# Fitting a nanobody to a Brachyspira sensor histidine kinase

The surface this nanobody covers is a patch of beta strands with a loop running alongside, a mix of oily and polar side chains. It belongs to a sensor histidine kinase from Brachyspira, and the sequence here may be just one domain of that protein.

Target sequence: MLTIITDNSLFFIEKPMHIYKADINGLSINKYNLIIEDDKKYKFFILSSDCVDTIDRGYTELRDKIINKNNNNIKTDLVIDFTNYK

Starting nanobody: QVQLVESGGGLVQAGGSLRLSCAASRRSSNLVMRAWFRQAPGKEREFVAKIDYFRDEITYGDSVKGRFTISRDNAEYLVYLQMDSLKPEDTAVYYCAASNTWRDGNEPEQFQYWGQGTQVTVSS

Modelled complex:
Amino acid sequence: MLTIITDNSLFFIEKPMHIYKADINGLSINKYNLIIEDDKKYKFFILSSDCVDTIDRGYTELRDKIINKNNNNIKTDLVIDFTNYK
Amino acid sequence: QVQLVESGGGLVQAGGSLRLSCAASRRSSNLVMRAWFRQAPGKEREFVAKIDYFRDEITYGDSVKGRFTISRDNAEYLVYLQMDSLKPEDTAVYYCAASNTWRDGNEPEQFQYWGQGTQVTVSS
């Protein structure tokens, strides 16, 4: 299970399958987004910003923590804190 | 924490109109879906309308299609439900809902944030 902490949300994602960046042109959502998709096709909008560097850094941090967990055979649930992430 | 507040409910005669509003208590840039549901006494919550910002789509429940219109005011982060040609069977508590998680479908379980509801009563 992956736990994500943000300023406005706490996400519990049991089976993350795809982590990606997406540009969305909707007026009530920021252009750049970090998204996690699970095995049920739910799309969790983890970070949303008009600053692309914020999303790029968030993606890199999330990716690196997942790689480290897998490479070190860590069995505990991964918790990632994105509070105050700008 | 996102808080949603509905307004605009009331008593109206059949054939009349009402406009509901849903205000968020603070801006959240990752609310990917905004929706309206309703619940009549003794019934399950029924899907009314949704704005899907991920697909840039609007969806209506079959019972309200052609009579109700969901819209938004992005400058104020408001969502509206314009209800025209009201019928007694539209009598219900109307709830606005929001989600930072996208999934296909129109089920209440996919929405994390709910308003307290506003009563709409349509008299014969």

Every structure and binding outcome below is computed, and none is measured. Each round changes the best design so far, called the reference. The nanobody's binding loops are CDR1, CDR2 and CDR3, and its 124 residues are numbered sequentially, without an antibody scheme.

## The CDR1 and CDR2 loops

In round 1, modeling suggests that the binder loses affinity with S29R and N30S. These CDR1 changes add a long, positive side chain and shorten its neighbor. Neither the starting design nor the variant settles into a reliable position on the target, so contacts cannot explain the loss.

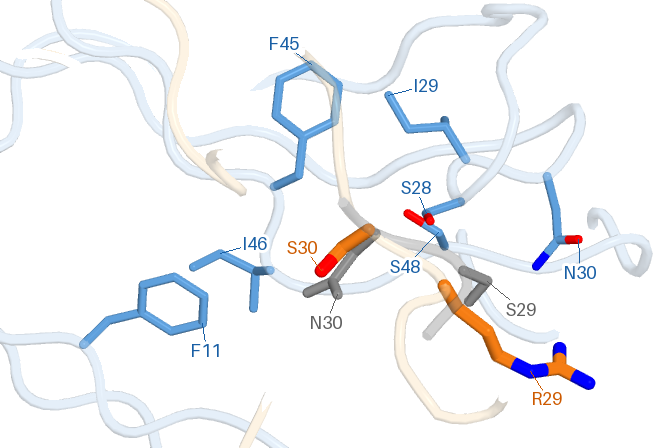
Binder changes S29R and N30S near target I29, F45 and S48, with old side chains gray, new ones orange and target residues blue. Throughout, dashed lines are the polar contacts of just the one model drawn; the description keeps to bonds found in a majority of the models.

For round 2, consider S28K with F54R, which is predicted to worsen binding. Both add positive charge, and F54R removes an aromatic ring from CDR2. The placement stays uncertain, and neither change can be singled out.

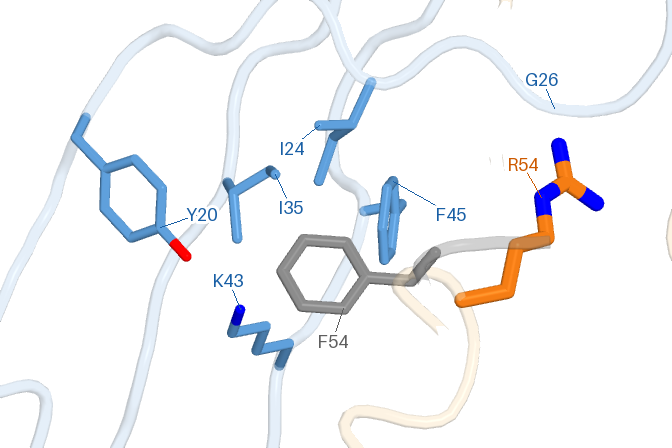
Binder change F54R near target I24, K43 and F45.

It seems from the models that F54L, in round 3, is unfavorable to binding. Leucine keeps the position hydrophobic, so the size or flat shape of phenylalanine may matter, though there is no dependable complex to confirm it.

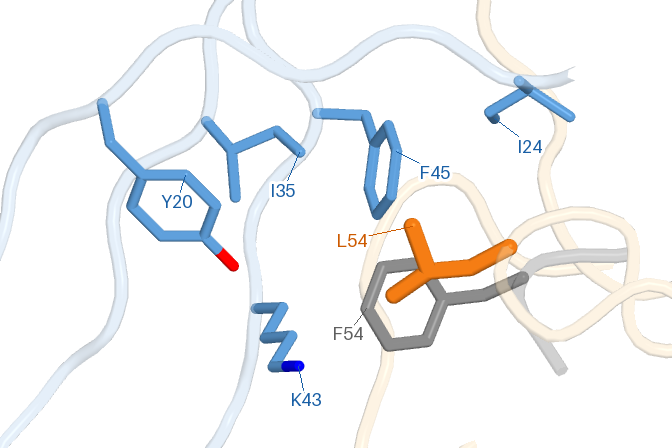
Binder change F54L near target Y20, I24 and F45.

In round 4, modeling suggests that S29W with V32M lowers affinity. Both enlarge CDR1 side chains, but the added bulk yields no well-defined interface to interpret. The starting design remains the reference.

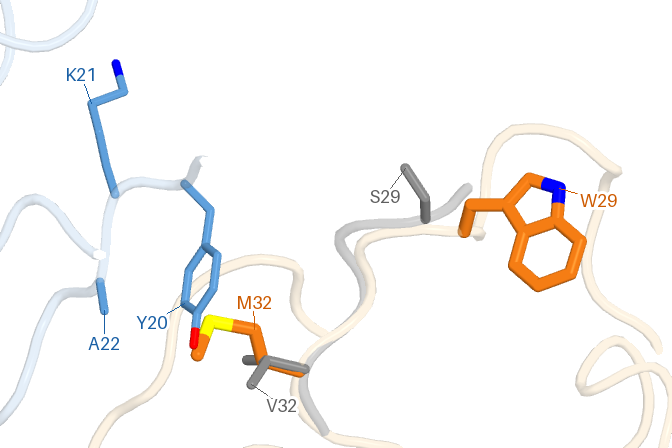
Binder changes S29W and V32M near target Y20, K21 and A22, with the old binder laid onto the new pose.

## The target's aromatic strands and neighboring loop

For round 5, consider T101I, which is predicted to improve binding. The nanobody now takes a clear position, with I101 in CDR3 resting against target F11, Y42 and F44. Isoleucine branches like threonine but replaces the hydroxyl with hydrocarbon, which probably suits this aromatic patch because no polar group has to be buried. T101I is carried forward.

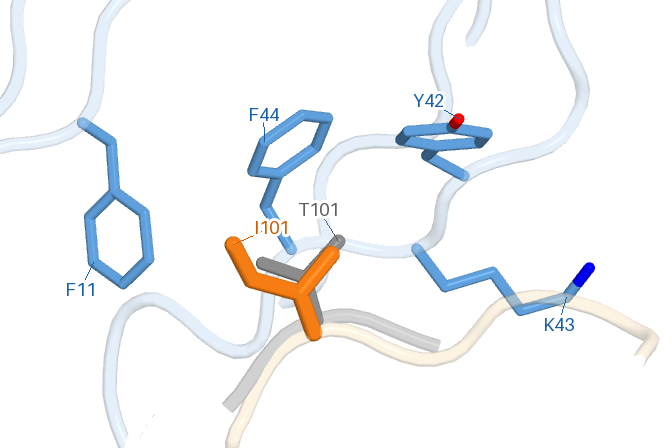
Binder change T101I among target F11, Y42 and F44.

It seems that V32T, in round 6, is unfavorable to predicted binding. Both side chains lie against target F45, but threonine brings a hydroxyl close to the ring, and the binder shifts. Binder N30 and N100 lose their hydrogen bonds to the backbone of target F45, and binder Y53 leaves target L27. Binder R103 gains a hydrogen bond to the backbone of target K40, and binder Q110 meets target Y42, but these apparently do not repay the loss. Valine stays.

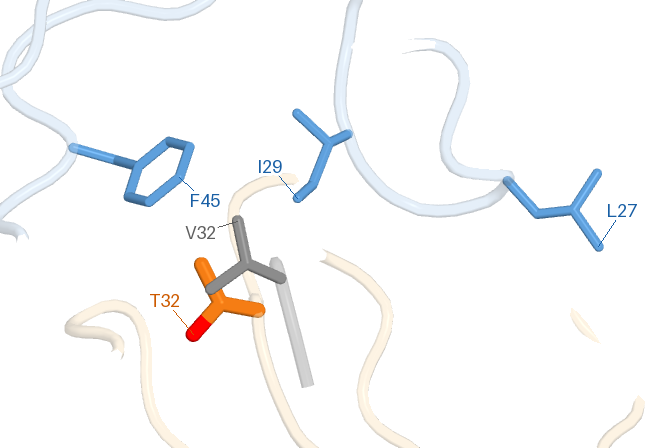
Binder change V32T near target L27, I29 and F45.

In round 7, modeling suggests that the binder gains affinity with S28A and Y53G. In CDR1, position 28 goes from grazing target I29 to grazing target N8. In CDR2, the tyrosine's contact with target L27 gives way to a glycine that only brushes target I24, S28 and I29. Meanwhile, binder N30 gains a hydrogen bond to target N8, and the binder's framework residue R72 settles against target S28. The benefit may come from this reseating, and both changes enter the reference.

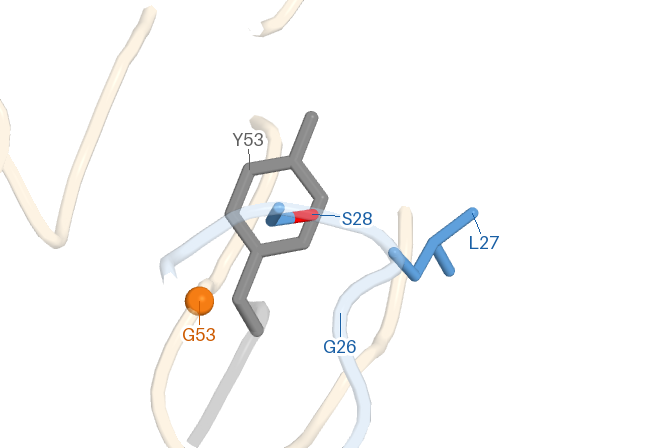
Binder change Y53G beside target G26, L27 and S28.

For round 8, consider N30F with I101Y, which is predicted to worsen binding sharply. In the reference, binder N30 hydrogen-bonds to target N8 and the backbone of target F45, and also lies against F45. Binder I101 sits on target F11 and F44. The variant has no reliable placement. Phenylalanine cannot make asparagine's side-chain bonds, and tyrosine may be too large for isoleucine's spot, so either could be responsible. Neither is kept.

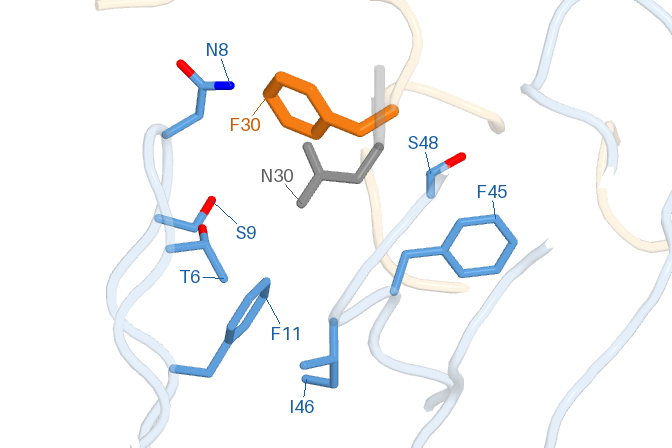
Binder change N30F near target N8, F11 and F45.

## Along the target's backbone

It seems that M33L, Q110A and Q112R, together in round 9, are favorable to predicted binding. Binder positions 33 in CDR1 and 110 in CDR3 make no lasting target contact before or after. Neither does Q112, but R112 reaches from CDR3 to hydrogen-bond with the backbone of target L10. Arginine is long and a good donor to carbonyl oxygens, making this a plausible source of the gain, though it is never tested alone. All three changes are kept.

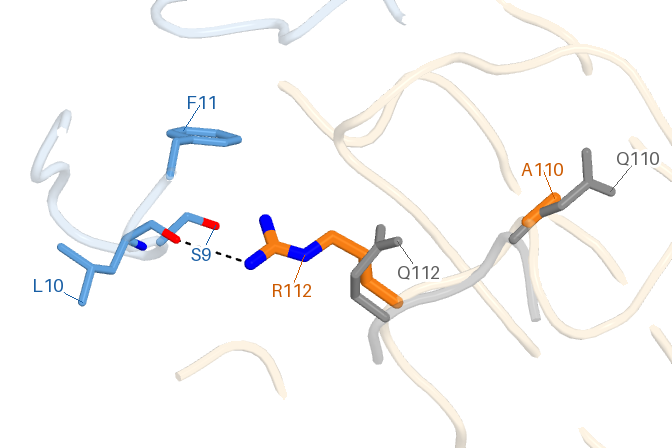
Binder changes Q112R and Q110A near target S9, L10 and F11.

In round 10, modeling suggests a large loss of affinity with N100L and W102T. In the reference, binder N100 and W102 pair backbone to backbone with target F45 and K43, much as neighboring strands do in a sheet. N100 also hydrogen-bonds to target S9 and touches target F11, while W102 lies along target K43. Leucine has no polar tip, and threonine offers far less surface than tryptophan. The variant no longer docks convincingly, hinting that one or both original side chains support the pairing. The changes are dropped.

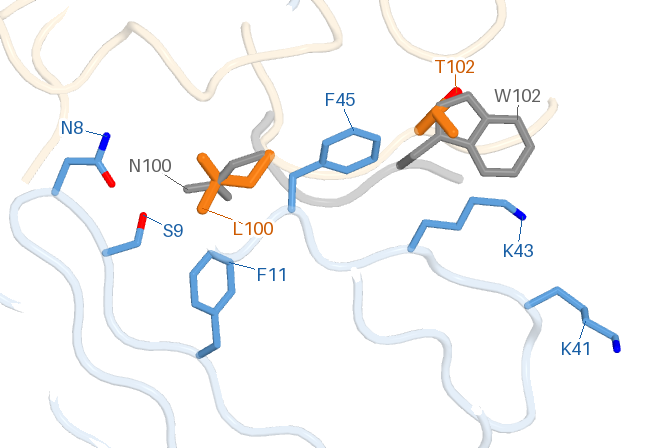
Binder changes N100L and W102T near target S9, F11, K43 and F45, with the variant laid onto the earlier pose.

## Around the target's loop

For round 11, consider G53Y, F54Y and R55L, which together are predicted to leave binding about the same. Binder Y54 covers target I24, K43 and F45 just as phenylalanine does, and position 55 holds no stable contact either way. The restored Y53 leans on target L27, but glycine's backbone hydrogen bond to target S28 disappears. So does the one from binder V32, and binder I51 and I58 lose their contact with L27. Gains and losses may cancel, and the reference stands.

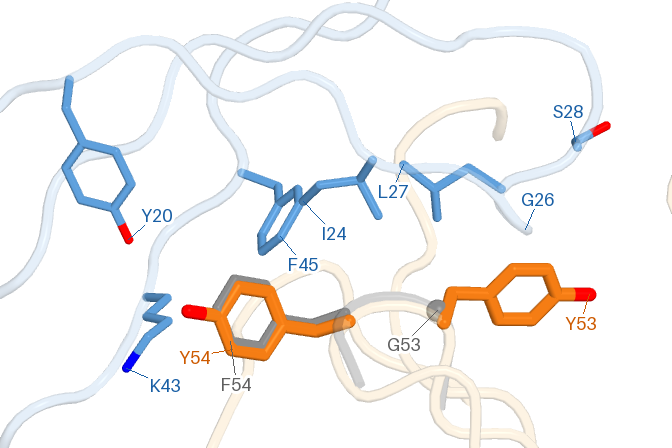
Binder changes G53Y and F54Y near target I24, L27, S28 and F45.

It seems that S29N with G105D, in round 12, is favorable to computed binding. Binder S29 already hydrogen-bonds to the backbone of target S48. The longer asparagine keeps that bond, adds one to target N30 and nestles against both residues. Position 105 in CDR3 has no persistent contact in either form. Hydrogen bonds from binder V32, G53 and R72 to target S28 are lost, so the amide's extra reach may outweigh them, although an indirect effect of D105 is possible. Both changes are carried forward.

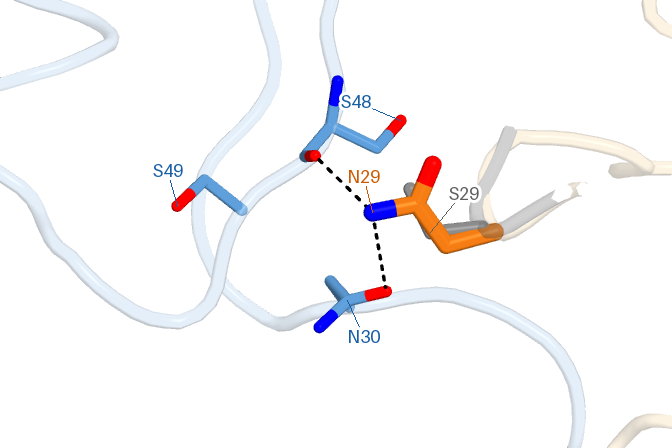
Binder change S29N near target N30, S48 and S49.

In round 13, modeling suggests that the binder retains its affinity with I58V. Either side chain only skims target L27 from CDR2, which may be why losing a carbon matters so little. Binder L31 picks up a backbone hydrogen bond to target S28 without a clear benefit, and the reference keeps isoleucine.

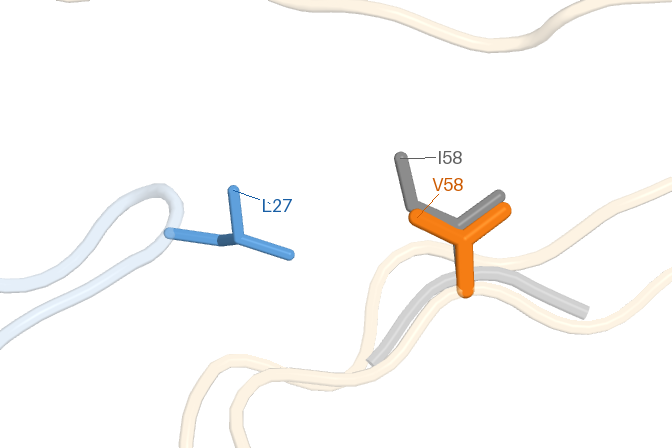
Binder change I58V beside target L27.

## CDR3 and CDR1 across the strands

For round 14, consider I101L with R103W, which is expected to weaken binding greatly. In the reference, binder I101 rests on target F11 and F44, while binder R103 both lies against target Y42 and hydrogen-bonds to it. The variant's position becomes uncertain. Leucine is about as oily as isoleucine but branches differently, and tryptophan replaces a flexible, charged chain with a rigid ring system. Either could spoil the fit, and neither is kept.

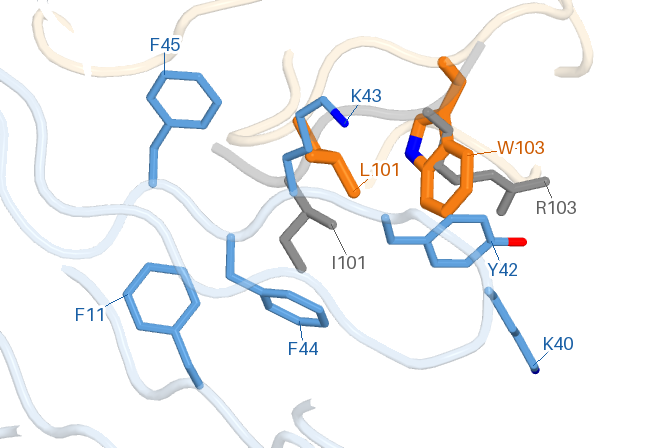
Binder changes I101L and R103W near target F11, Y42 and F44, with the variant laid onto the earlier pose.

It seems that L31Q, in round 15, is strongly unfavorable to predicted binding. Binder L31 makes only glancing contact with target S28 and I29, yet glutamine here leaves no trustworthy complex. The contacts do not explain so large an effect. Perhaps the hydrophobic leucine helps hold CDR1 in shape. It stays in the reference.

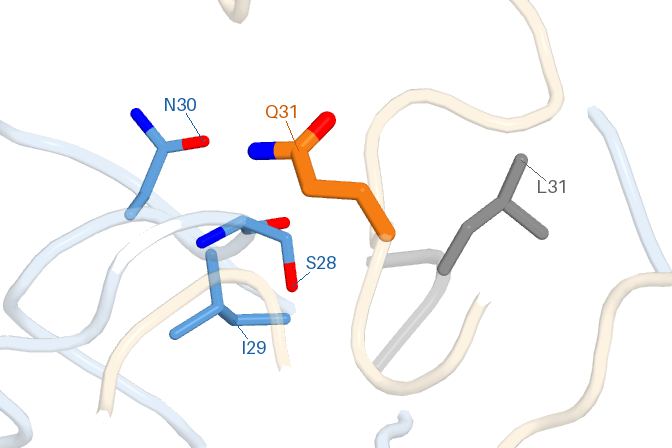
Binder change L31Q near target S28, I29 and N30, with the variant laid onto the earlier pose.

In round 16, modeling suggests that affinity falls steeply with N29S and V32P. Binder position 29 loses its hold on target N30 and S48, and merely brushes target I29. Binder N30 loses its hydrogen bond to target N8, which binder R27 now touches. P32 still meets target F45, as valine does. Since serine at 29 reaches S48 in an earlier reference, proline's constrained backbone may be distorting the loop, but the pair is not separated here. Both changes are discarded.

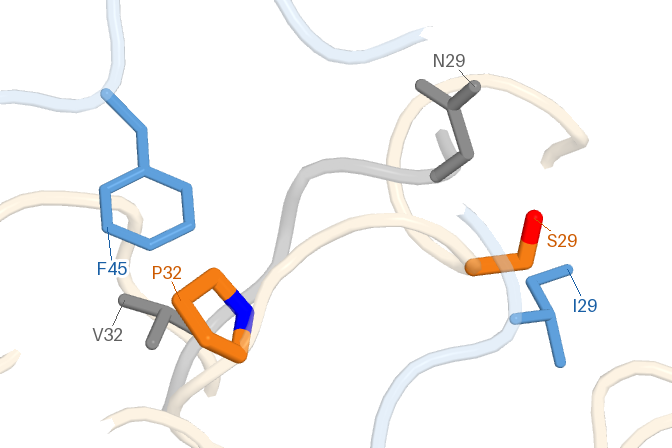
Binder changes N29S and V32P near target I29 and F45, with the old binder laid onto the new pose.

For round 17, consider N30S, F54A and I101P, which together are predicted to make binding much worse. Serine shortens the binder side chain that bonds to target N8 and the backbone of target F45. Alanine removes the ring covering target I24, K43 and F45. Proline replaces the isoleucine on target F11 and F44, in the middle of CDR3's paired stretch. With all three loops altered and no clear docking position left, the loss cannot be assigned to one change. The reference stands.

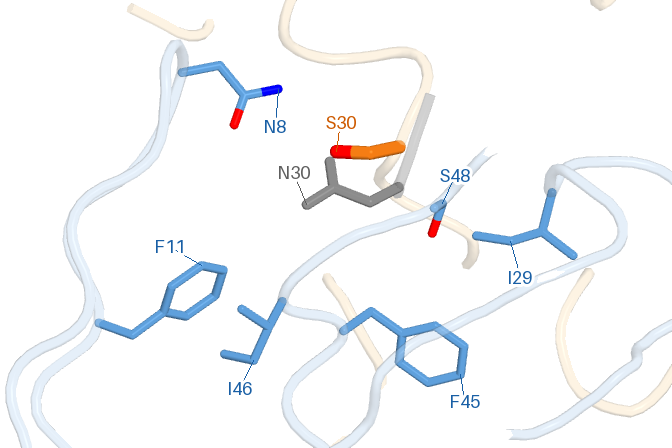
Binder change N30S near target N8, F11 and F45, with the variant laid onto the earlier pose.

## The whole interface

The best design overall is the one from round 12, carrying S28A, S29N, M33L, Y53G, T101I, G105D, Q110A and Q112R. It is predicted to bind far better than the starting nanobody, with a confidently modeled interface.

Final nanobody: QVQLVESGGGLVQAGGSLRLSCAASRRANNLVLRAWFRQAPGKEREFVAKIDGFRDEITYGDSVKGRFTISRDNAEYLVYLQMDSLKPEDTAVYYCAASNIWRDDNEPEAFRYWGQGTQVTVSS

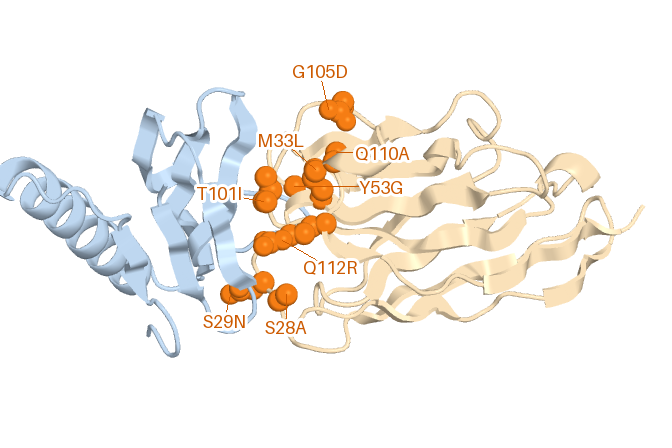
The final complex, with the target pale blue, the binder pale orange and side chains that differ from the start as orange spheres.

The predictions favor a CDR3 that pairs its backbone with target K43 and F45 and sets isoleucine at binder position 101 against target F11 and F44. That is the only gain traced to a single change. Around it, binder N100 offers an amide to target S9, W102 a broad ring to target K43, and R103 and R112 long hydrogen-bond donors to target Y42 and the backbone of target L10.

In CDR1, the models favor asparagines at 29 and 30 for the target's polar groups and backbone, leucine at 31, and valine at 32 against target F45. In CDR2, they favor an aromatic ring at 54 over target I24, K43 and F45, while positions 53, 55 and 58 appear more forgiving.

The changes to avoid, by these predictions, are polar replacements at binder positions 31 and 32 and loss of the ring at 54. Prolines at 32 or 101 and bulky aromatics at 30, 101 or 103 also look risky, though each appears only alongside other changes.